Side-chain replacements in an antibody Fv against ChrR

The antibody covered a surface of the bacterial anti-ECF sigma factor ChrR built from strands and adjoining loops, with a hydrophobic patch, exposed backbone and a cluster of aspartates. All structures and effects described here were predicted by a model, and none was verified by measurement.

Target sequence: MTEIVWKRLEDVTPQYVTEGISVCLLWQGKSNSQAMVVEIAPGAKWNGIDSHDDNSEEIFVISGIFNDGLRDYPAGTFIHHPIGSSHIPQSMTGCKLFIFYPAKLSK

Starting Fv: VH: QVQLVQSGAEVKKPGASVKVSCKASGYTFTAYEMHWVRQAPGQGLEWIGYILPYNGNTYYNQKFKNRVTMTRDTSTSTAYMELSRLRSEDTAVYYCARFHSSAFRETFRMNIWGQGTTLTVSS VL: DIQMTQSPSSLSASVGDRVTITCKASQSVQRDGFKYLNWYQQKPGKAPKLLIYAASILQSGVPSRFSGSGSGTDFTLTISPVQAEDFATYYCQQVYGLPYTFGAGTKLELK

Here is the predicted structure of the unmutated complex.
């Protein structure tokens, strides 16, 4: 039986993907779906190419300004990164993001 | 369909050079790293290095430093690996592989491989 | 360089068996909750095929009879139940640090 899952961000230990970029996993679903909060410190930049093969990436900018290598997105912005897209996530100001990777729909 | 198609088999003498091509189709060539791996007869897999097609930046396994050069042509979606000063121990199948990187999920893998290019180095 | 040691180097099994292949890294290939360990299958004359990444995540299209587990330096690939098409050579790979390195392989043979 599936139950409601809830979690406070302050109770999640951050995991660092690189210096200045951290991830707090909030929820792990089926089909590799996930919900998380990402924090990018001021001036931090992912040093590779972030690619999306299996899941789209749904981003909401909680605070600060996010840049995906194409443009700046201020707080309150929703961004859909479709399957097959790639980006270089970064932030000059620092930012906090909510990110959801939806379950891949059966074809 | 995503695929990597490599150039045909090569036979070379010691001291020569070889240039292997890897043509990508079905995806955005500049969106993924391209890695090169070889496999000597009856042996395991050995990582050679990578190129970022986006900007041409490379990283080479120290074992091959000064003998390997990786390039790409973004207009033809083709990656190249050149190995010089060939030795008999360079006899192997050479693979290109598309490398997938996920920054926030920290997952890295070679999810699409070329069919391989057989190189034979003999006198 | 991080060395990857696989065991056994070969094993025999029947269709329906459960088999376990191990991979040991010379240093941790894990940072926090992130595990930088992949598994590949290779059949003779063919390119390797990705089975599992991040130690335990199945690549799309890979049957659920394949599973991966482990942490730090010690990782396992389990096939249960073994099918006729699973007779092949299996390689682990670390993607924690450059240069990336593979185990020497484990050949799974029909008994």
């Amino acid at each position: 039986m599936t139950e409601i899952v809830w979690k406070r961000l302050e109770d999640v230990t951050p995991q660092y993907v690189t210096e200045g970029i951290s991830v707090c996993l909030l929820w792990q679903g089926k089909s590799n779906s996930q919900a998380m909060v990402v924090e990018i410190a001021p001036g931090a930049k992912w040093n590779g190419i972030d690619s999306h093969d299996d899941n789209s990436e749904e981003i909401f900018v909680i605070s600060g300004i996010f840049n995906d290598g194409l443009r700046d997105y201020p707080a309150g912005t929703f961004i859909h990164h479709p399957i097959g897209s790639s980006h270089i996530p970064q932030s000059m100001t620092g930012c906090k993001l909510f990110i959801f990777y939806p379950a891949k729909l059966s074809k | 369909q995503v695929q990597l198609v490599q150039s045909g088999a090569e036979v070379k003498k010691p001291g020569a050079s070889v240039k292997v091509s890897c043509k990508a189709s079905g995806y955005t060539f500049t969106a993924y790293e391209m890695h090169w791996v070889r496999q000597a007869p009856g042996q395991g897999l050995e990582w050679i290095g990578y190129i970022l097609p986006y900007n041409g930046n490379t990283y080479y396994n120290q074992k091959f430093k000064n003998r390997v050069t990786m390039t790409r042509d973004t207009s033809t979606s083709t990656a190249y690996m050149e190995l010089s000063r060939l030795r008999s121990e360079d006899t192997a199948v050479y693979y290109c592989a598309r490398f997938h990187s996920s920054a926030f999920r920290e997952t890295f893998r070679m999810n699409i491989w070329g069919q391989g290019t057989t190189l034979t180095v003999s006198s | 360089d991080i060395q990857m040691t696989q065991s056994p180097s070969s094993l025999s099994a029947s269709v329906g068996d459960r088999v376990t292949i191990t991979c040991k890294a010379s240093q941790s290939v894990q940072r926090d909750g992130f595990k930088y360990l992949n598994w590949y299958q290779q059949k003779p004359g063919k390119a390797p095929k990705l089975l599992i990444y991040a130690a335990s995540i199945l690549q799309s299209g890979v049957p659920s009879r394949f599973s991966g587990s482990g942490s730090g330096t010690d990782f396992t690939l389990t096939i249960s139940p073994v099918q006729a098409e699973d007779f092949a050579t299996y390689y682990c790979q670390q993607v924690y640090g450059l240069p990336y390195t593979f185990g020497a392989g484990t050949k799974l043979e029909l008994k």

Binder residues carry H: or L: for the heavy or light chain, and target residues have no prefix. Numbering is sequential along each chain. Each round was compared with the parent sequence, the best design up to that point.

Round 1 made the replacement H:E106Q in CDR-H3, where the glutamate lay against target V17 and W46. The predicted verdict was strongly stabilizing for binding, and the variant became the parent sequence. The glutamine touched only V17, and L:Y53 lost a hydrogen bond to N32, so contacts did not explain the gain. Removing a negative charge may have suited this acidic surface.

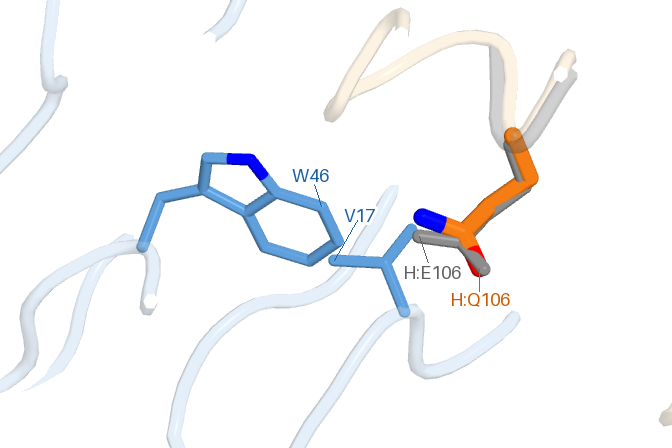
H:E106Q is shown near V17 and W46, with the old side chain gray, the new one orange and target residues blue. These views use one predicted model apiece and draw its polar contacts as dashes; the text goes by what most predictions agree on, which may be fewer bonds.

Round 2 tried H:S102Y/H:A103R. The serine grazed D50 and S51, while the alanine rested on W46 and D50 and hydrogen-bonded to D50 through its backbone. The change hurt predicted binding badly and was dropped. Neither new residue could be placed reliably, perhaps because the loop lacked room for so much bulk.

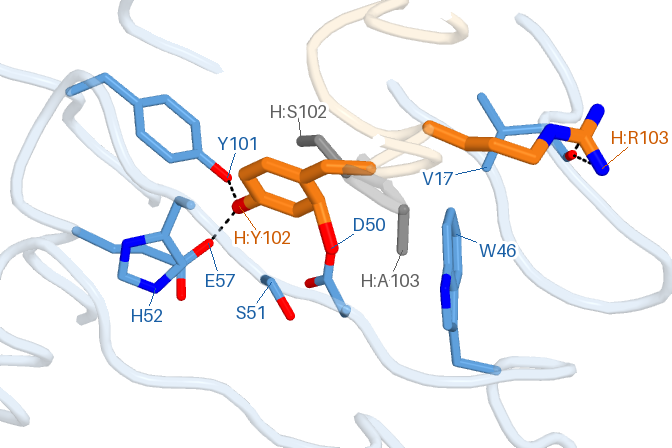
H:S102Y/H:A103R is shown with target W46, D50, S51 and nearby residues.

Round 3 tested H:S101Y/L:R31A. The serine hydrogen-bonded to the backbone of I49 and S51, and the arginine to that of Y16 and V17. The pair appeared to impair modelled binding greatly and was discarded. The tyrosine kept the serine's bonds and leaned on W46, G48 and I49, but the alanine made no lasting contact and H:F108 left W46. Either replacement could have been responsible.

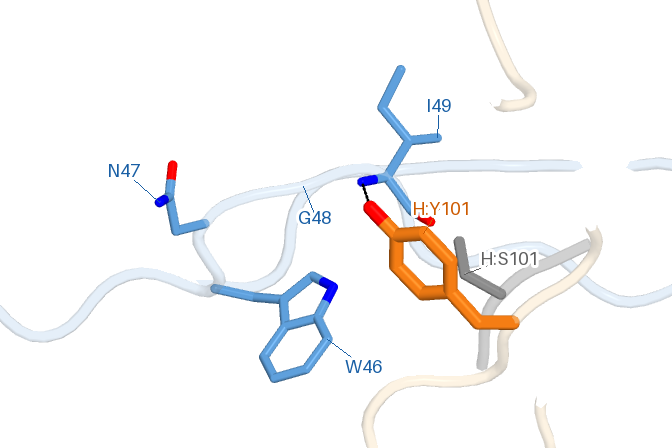
H:S101Y is shown beside target W46, N47, G48 and I49.

Round 4 introduced L:D32Y/L:G33D in CDR-L1. The aspartate touched Q15 and bonded to the Y16 backbone, while the glycine backbone bonded to Q15. The computed verdict was stabilizing, and both replacements entered the parent sequence. The tyrosine lay against Q15 and Y16, and the new aspartate added packing and a side-chain hydrogen bond to Q15. Fuller coverage of this strand probably outweighed the lost Y16 bond.

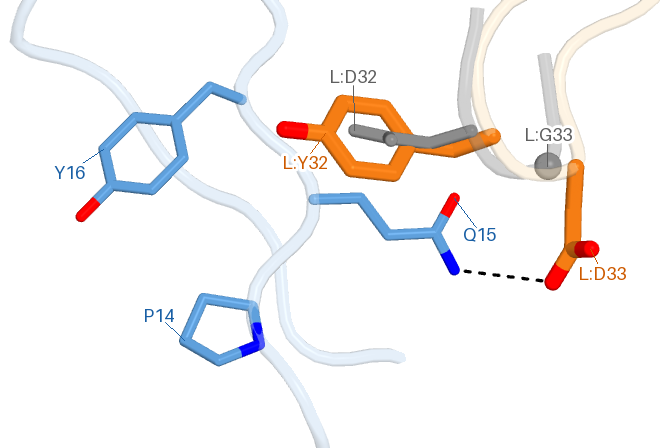
L:D32Y/L:G33D is shown along target P14, Q15 and Y16.

Round 5 tried H:H100R/H:Q106V. The histidine sat against S51 and D53 and bonded to their backbones, and the glutamine touched V17. The change severely hurt predicted binding, so the parent sequence stood. Neither new side chain had a dependable position, leaving the cause unresolved.

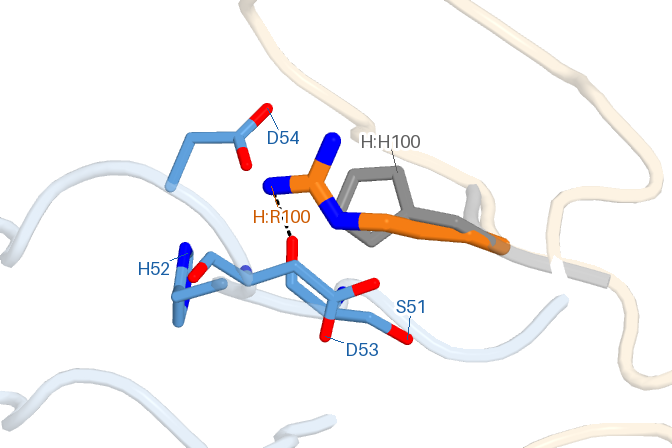
H:H100R is shown with target S51, H52, D53 and D54.

Round 6 tested H:Y32N/H:R105N. The tyrosine touched S51 and D53 and bonded to D53, while the arginine bonded to N32, Q34 and N55 and rested on Y101. The pair appeared to have little effect on modelled binding and was not kept. H:N32 bonded to D53 and H:N105 to Q34, while H:H100 lost hold of S51. A new contact between H:L52 and I49 may have helped offset the losses.

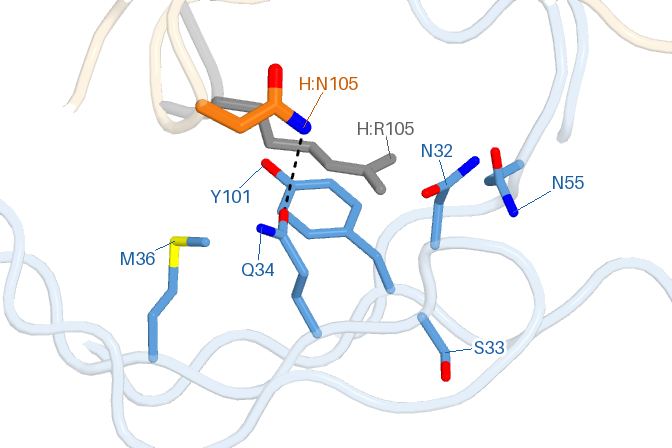
H:R105N is shown among target N32, Q34, N55 and Y101.

Round 7 made the replacement H:Q106F at the glutamine touching V17. The predicted verdict was strongly destabilizing, and glutamine stayed. The ring reached Q15, Y16, V17 and V23, but L:R31 lost its Y16 bond and L:D33 lost part of its grip on Q15. The larger side chain seemed to gain contacts at the light chain's expense.

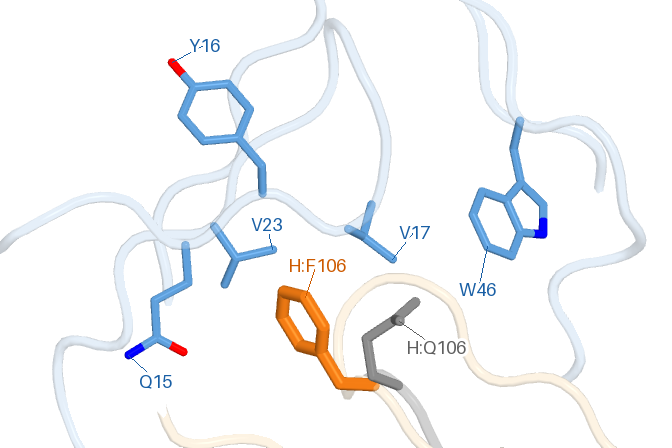
H:Q106F is shown with target Q15, Y16, V17, V23 and W46.

Round 8 tried H:Y32R/H:A103V, altering the tyrosine on S51 and D53 and the alanine on W46 and D50. The change hurt computed binding and was set aside. The arginine formed a salt bridge with D53 and the valine kept the alanine's contacts, but the bonds from H:A31 to S51 and from H:R105 to the N32 side chain disappeared. The new side chains may have shifted their loops.

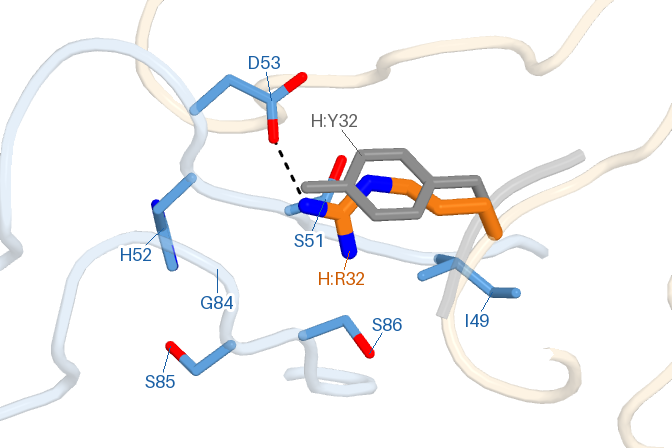
H:Y32R is shown near target S51, H52 and D53.

Round 9 tested H:A103H/L:F34M. The alanine met W46 and D50, and the phenylalanine covered Q15 and V17. The pair appeared to impair predicted binding sharply and was rejected. The histidine added a bond to the I49 backbone, while the methionine reached only V17. H:Y54, H:F104 and H:F108 lost contact with I49, V23 and W46 respectively, suggesting disturbed hydrophobic packing.

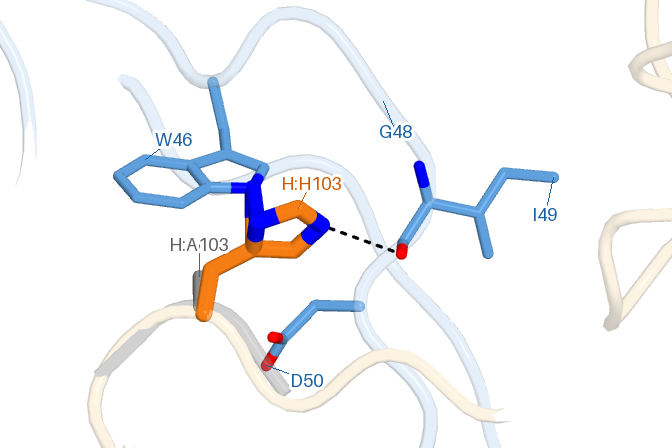
H:A103H is shown beside target W46, G48, I49 and D50.

Round 10 introduced H:A31G/L:Y32N. The alanine backbone bonded to S51, and the tyrosine lay along Q15 and Y16. The computed verdict was about neutral, and the parent sequence remained. The glycine added a backbone bond to S86, whereas the asparagine touched only Q15 and L:F34 lost Q15. Small gains and losses may have cancelled.

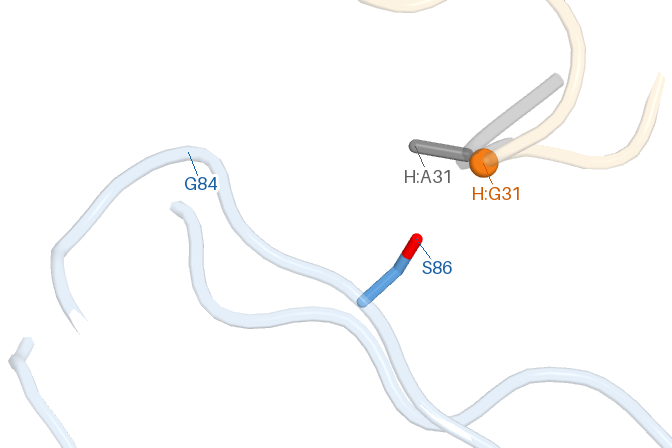
H:A31G is shown with target G84 and S86.

Round 11 tried H:A31G/H:H100V. The alanine bonded to S51, and the histidine engaged S51 and D53. The change helped predicted binding, and both replacements joined the parent sequence. The glycine kept the S51 bond, the valine simply rested against D53, and H:R105 traded its Q34 bond for packing against Q34 and N55. Smaller residues may have let the loops settle better, though neither replacement was tested alone.

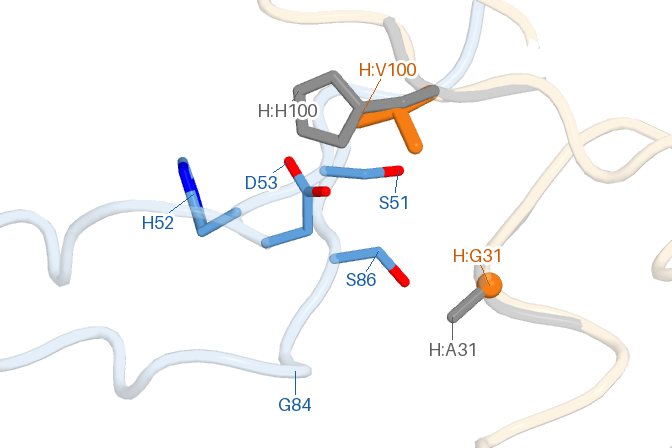
H:A31G/H:H100V is shown with target S51, H52, D53, G84 and S86.

Round 12 tested H:Q106R at the glutamine beside V17. The replacement appeared to impair modelled binding and was dropped. The arginine kept that contact and bonded to the V17 backbone, but H:F108 came away from W46. Its length may have cost more than any favorable charge returned.

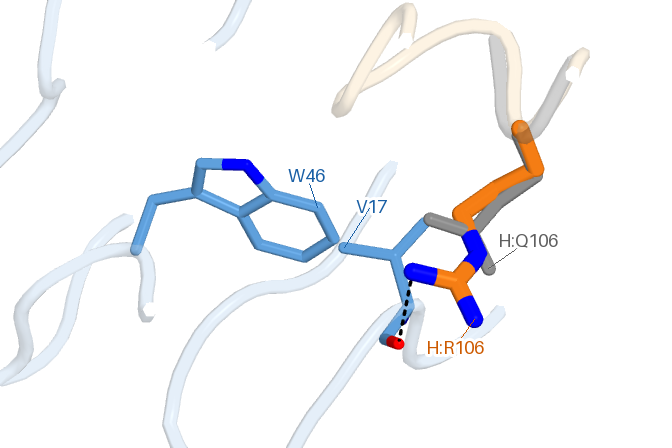
H:Q106R is shown near target V17 and W46.

Round 13 introduced H:R105Q/H:Q106F. The arginine engaged N32, Q34, N55 and Y101, and the glutamine touched V17. The predicted verdict was destabilizing, and neither was kept. H:Q105 held N32, Q34 and Y101 but not N55. The phenylalanine again spread over Q15, Y16, V17 and V23, while L:D33 lost its Q15 bonds and L:F34 lost V17, consistent with crowding of CDR-L1.

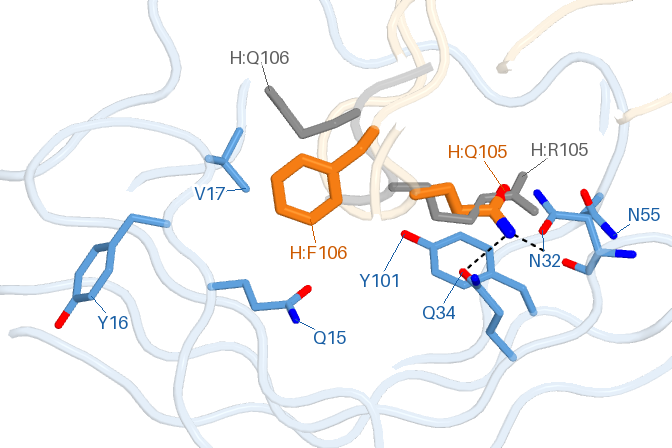
H:R105Q/H:Q106F is shown with target Q15, Y16, V17, N32, Q34, N55 and Y101.

Round 14 tried H:A103H/L:I57N, where the alanine met W46 and D50 and the isoleucine touched N32. The change hurt computed binding, leaving the parent sequence in place. The histidine added a W46 bond and an I49 contact, and the asparagine stayed on N32, but H:G31 lost its S51 bond. Bulk at H:103 was again a plausible, unproven cause.

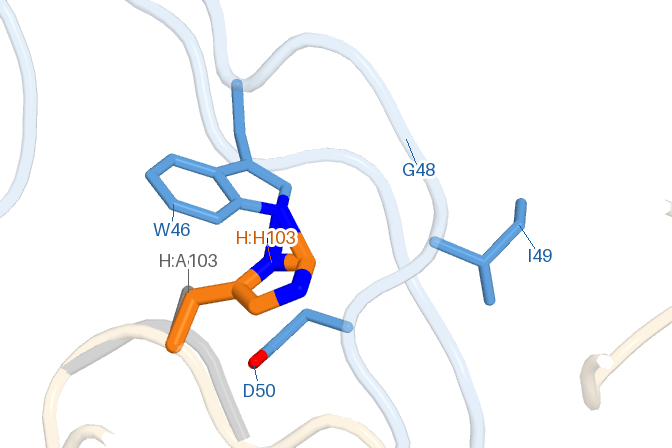
H:A103H is shown among target W46, G48, I49 and D50.

Round 15 tested H:S101A, at a serine whose backbone paired with that of S51. The replacement appeared to leave predicted binding about the same and was not adopted. The alanine preserved the pairing, suggesting that the hydroxyl contributed little.

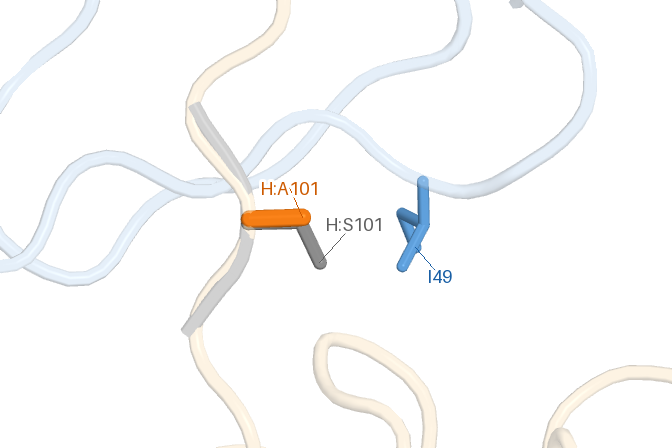
H:S101A is shown next to target I49.

The best design was the parent sequence from round 11, carrying H:A31G/H:H100V/H:E106Q/L:D32Y/L:G33D. It was predicted to bind far better than the start, with a confidently modelled interface.

Final Fv: VH: QVQLVQSGAEVKKPGASVKVSCKASGYTFTGYEMHWVRQAPGQGLEWIGYILPYNGNTYYNQKFKNRVTMTRDTSTSTAYMELSRLRSEDTAVYYCARFVSSAFRQTFRMNIWGQGTTLTVSS VL: DIQMTQSPSSLSASVGDRVTITCKASQSVQRYDFKYLNWYQQKPGKAPKLLIYAASILQSGVPSRFSGSGSGTDFTLTISPVQAEDFATYYCQQVYGLPYTFGAGTKLELK

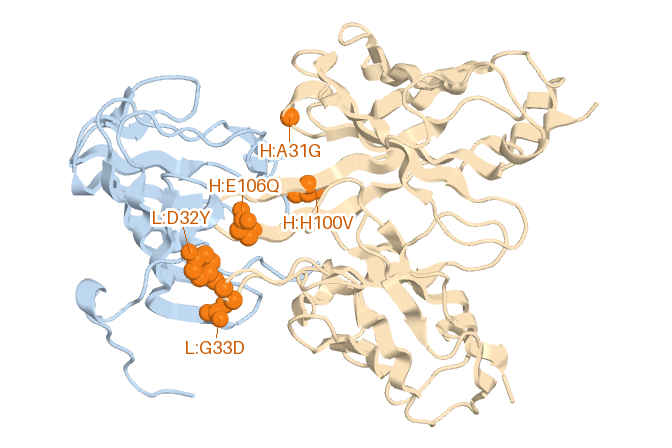
The final complex is shown with the target pale blue, the binder pale orange and side chains that differ from the start as orange spheres.

The predictions favored an interface centered on CDR-H3. H:F104 sat in the hydrophobic patch of I21, V23, V38, P89 and I99, H:F108 covered W46, and H:R109 and H:N111 met D54 and D53. These positions were never varied, so their importance was inferred from contacts alone. The backbones of H:31, H:101 and H:103 bonded to D50 or S51, and small side chains seemed to suit them. Valine at H:100 was favored together with glycine at H:31.

The clearest preference was for neutral, moderately sized glutamine at H:106, over glutamate, arginine or phenylalanine. Nearby, the model favored aromatic L:Y32 paired with hydrogen-bonding L:D33, which joined L:R31 and L:F34 along the strand from Q15 to V17. The predictions argued against bulk at H:101 through H:103, although every such replacement came with a second one. They also argued against judging a side chain by its own contacts, since larger residues often touched more of the target while their neighbors lost hold.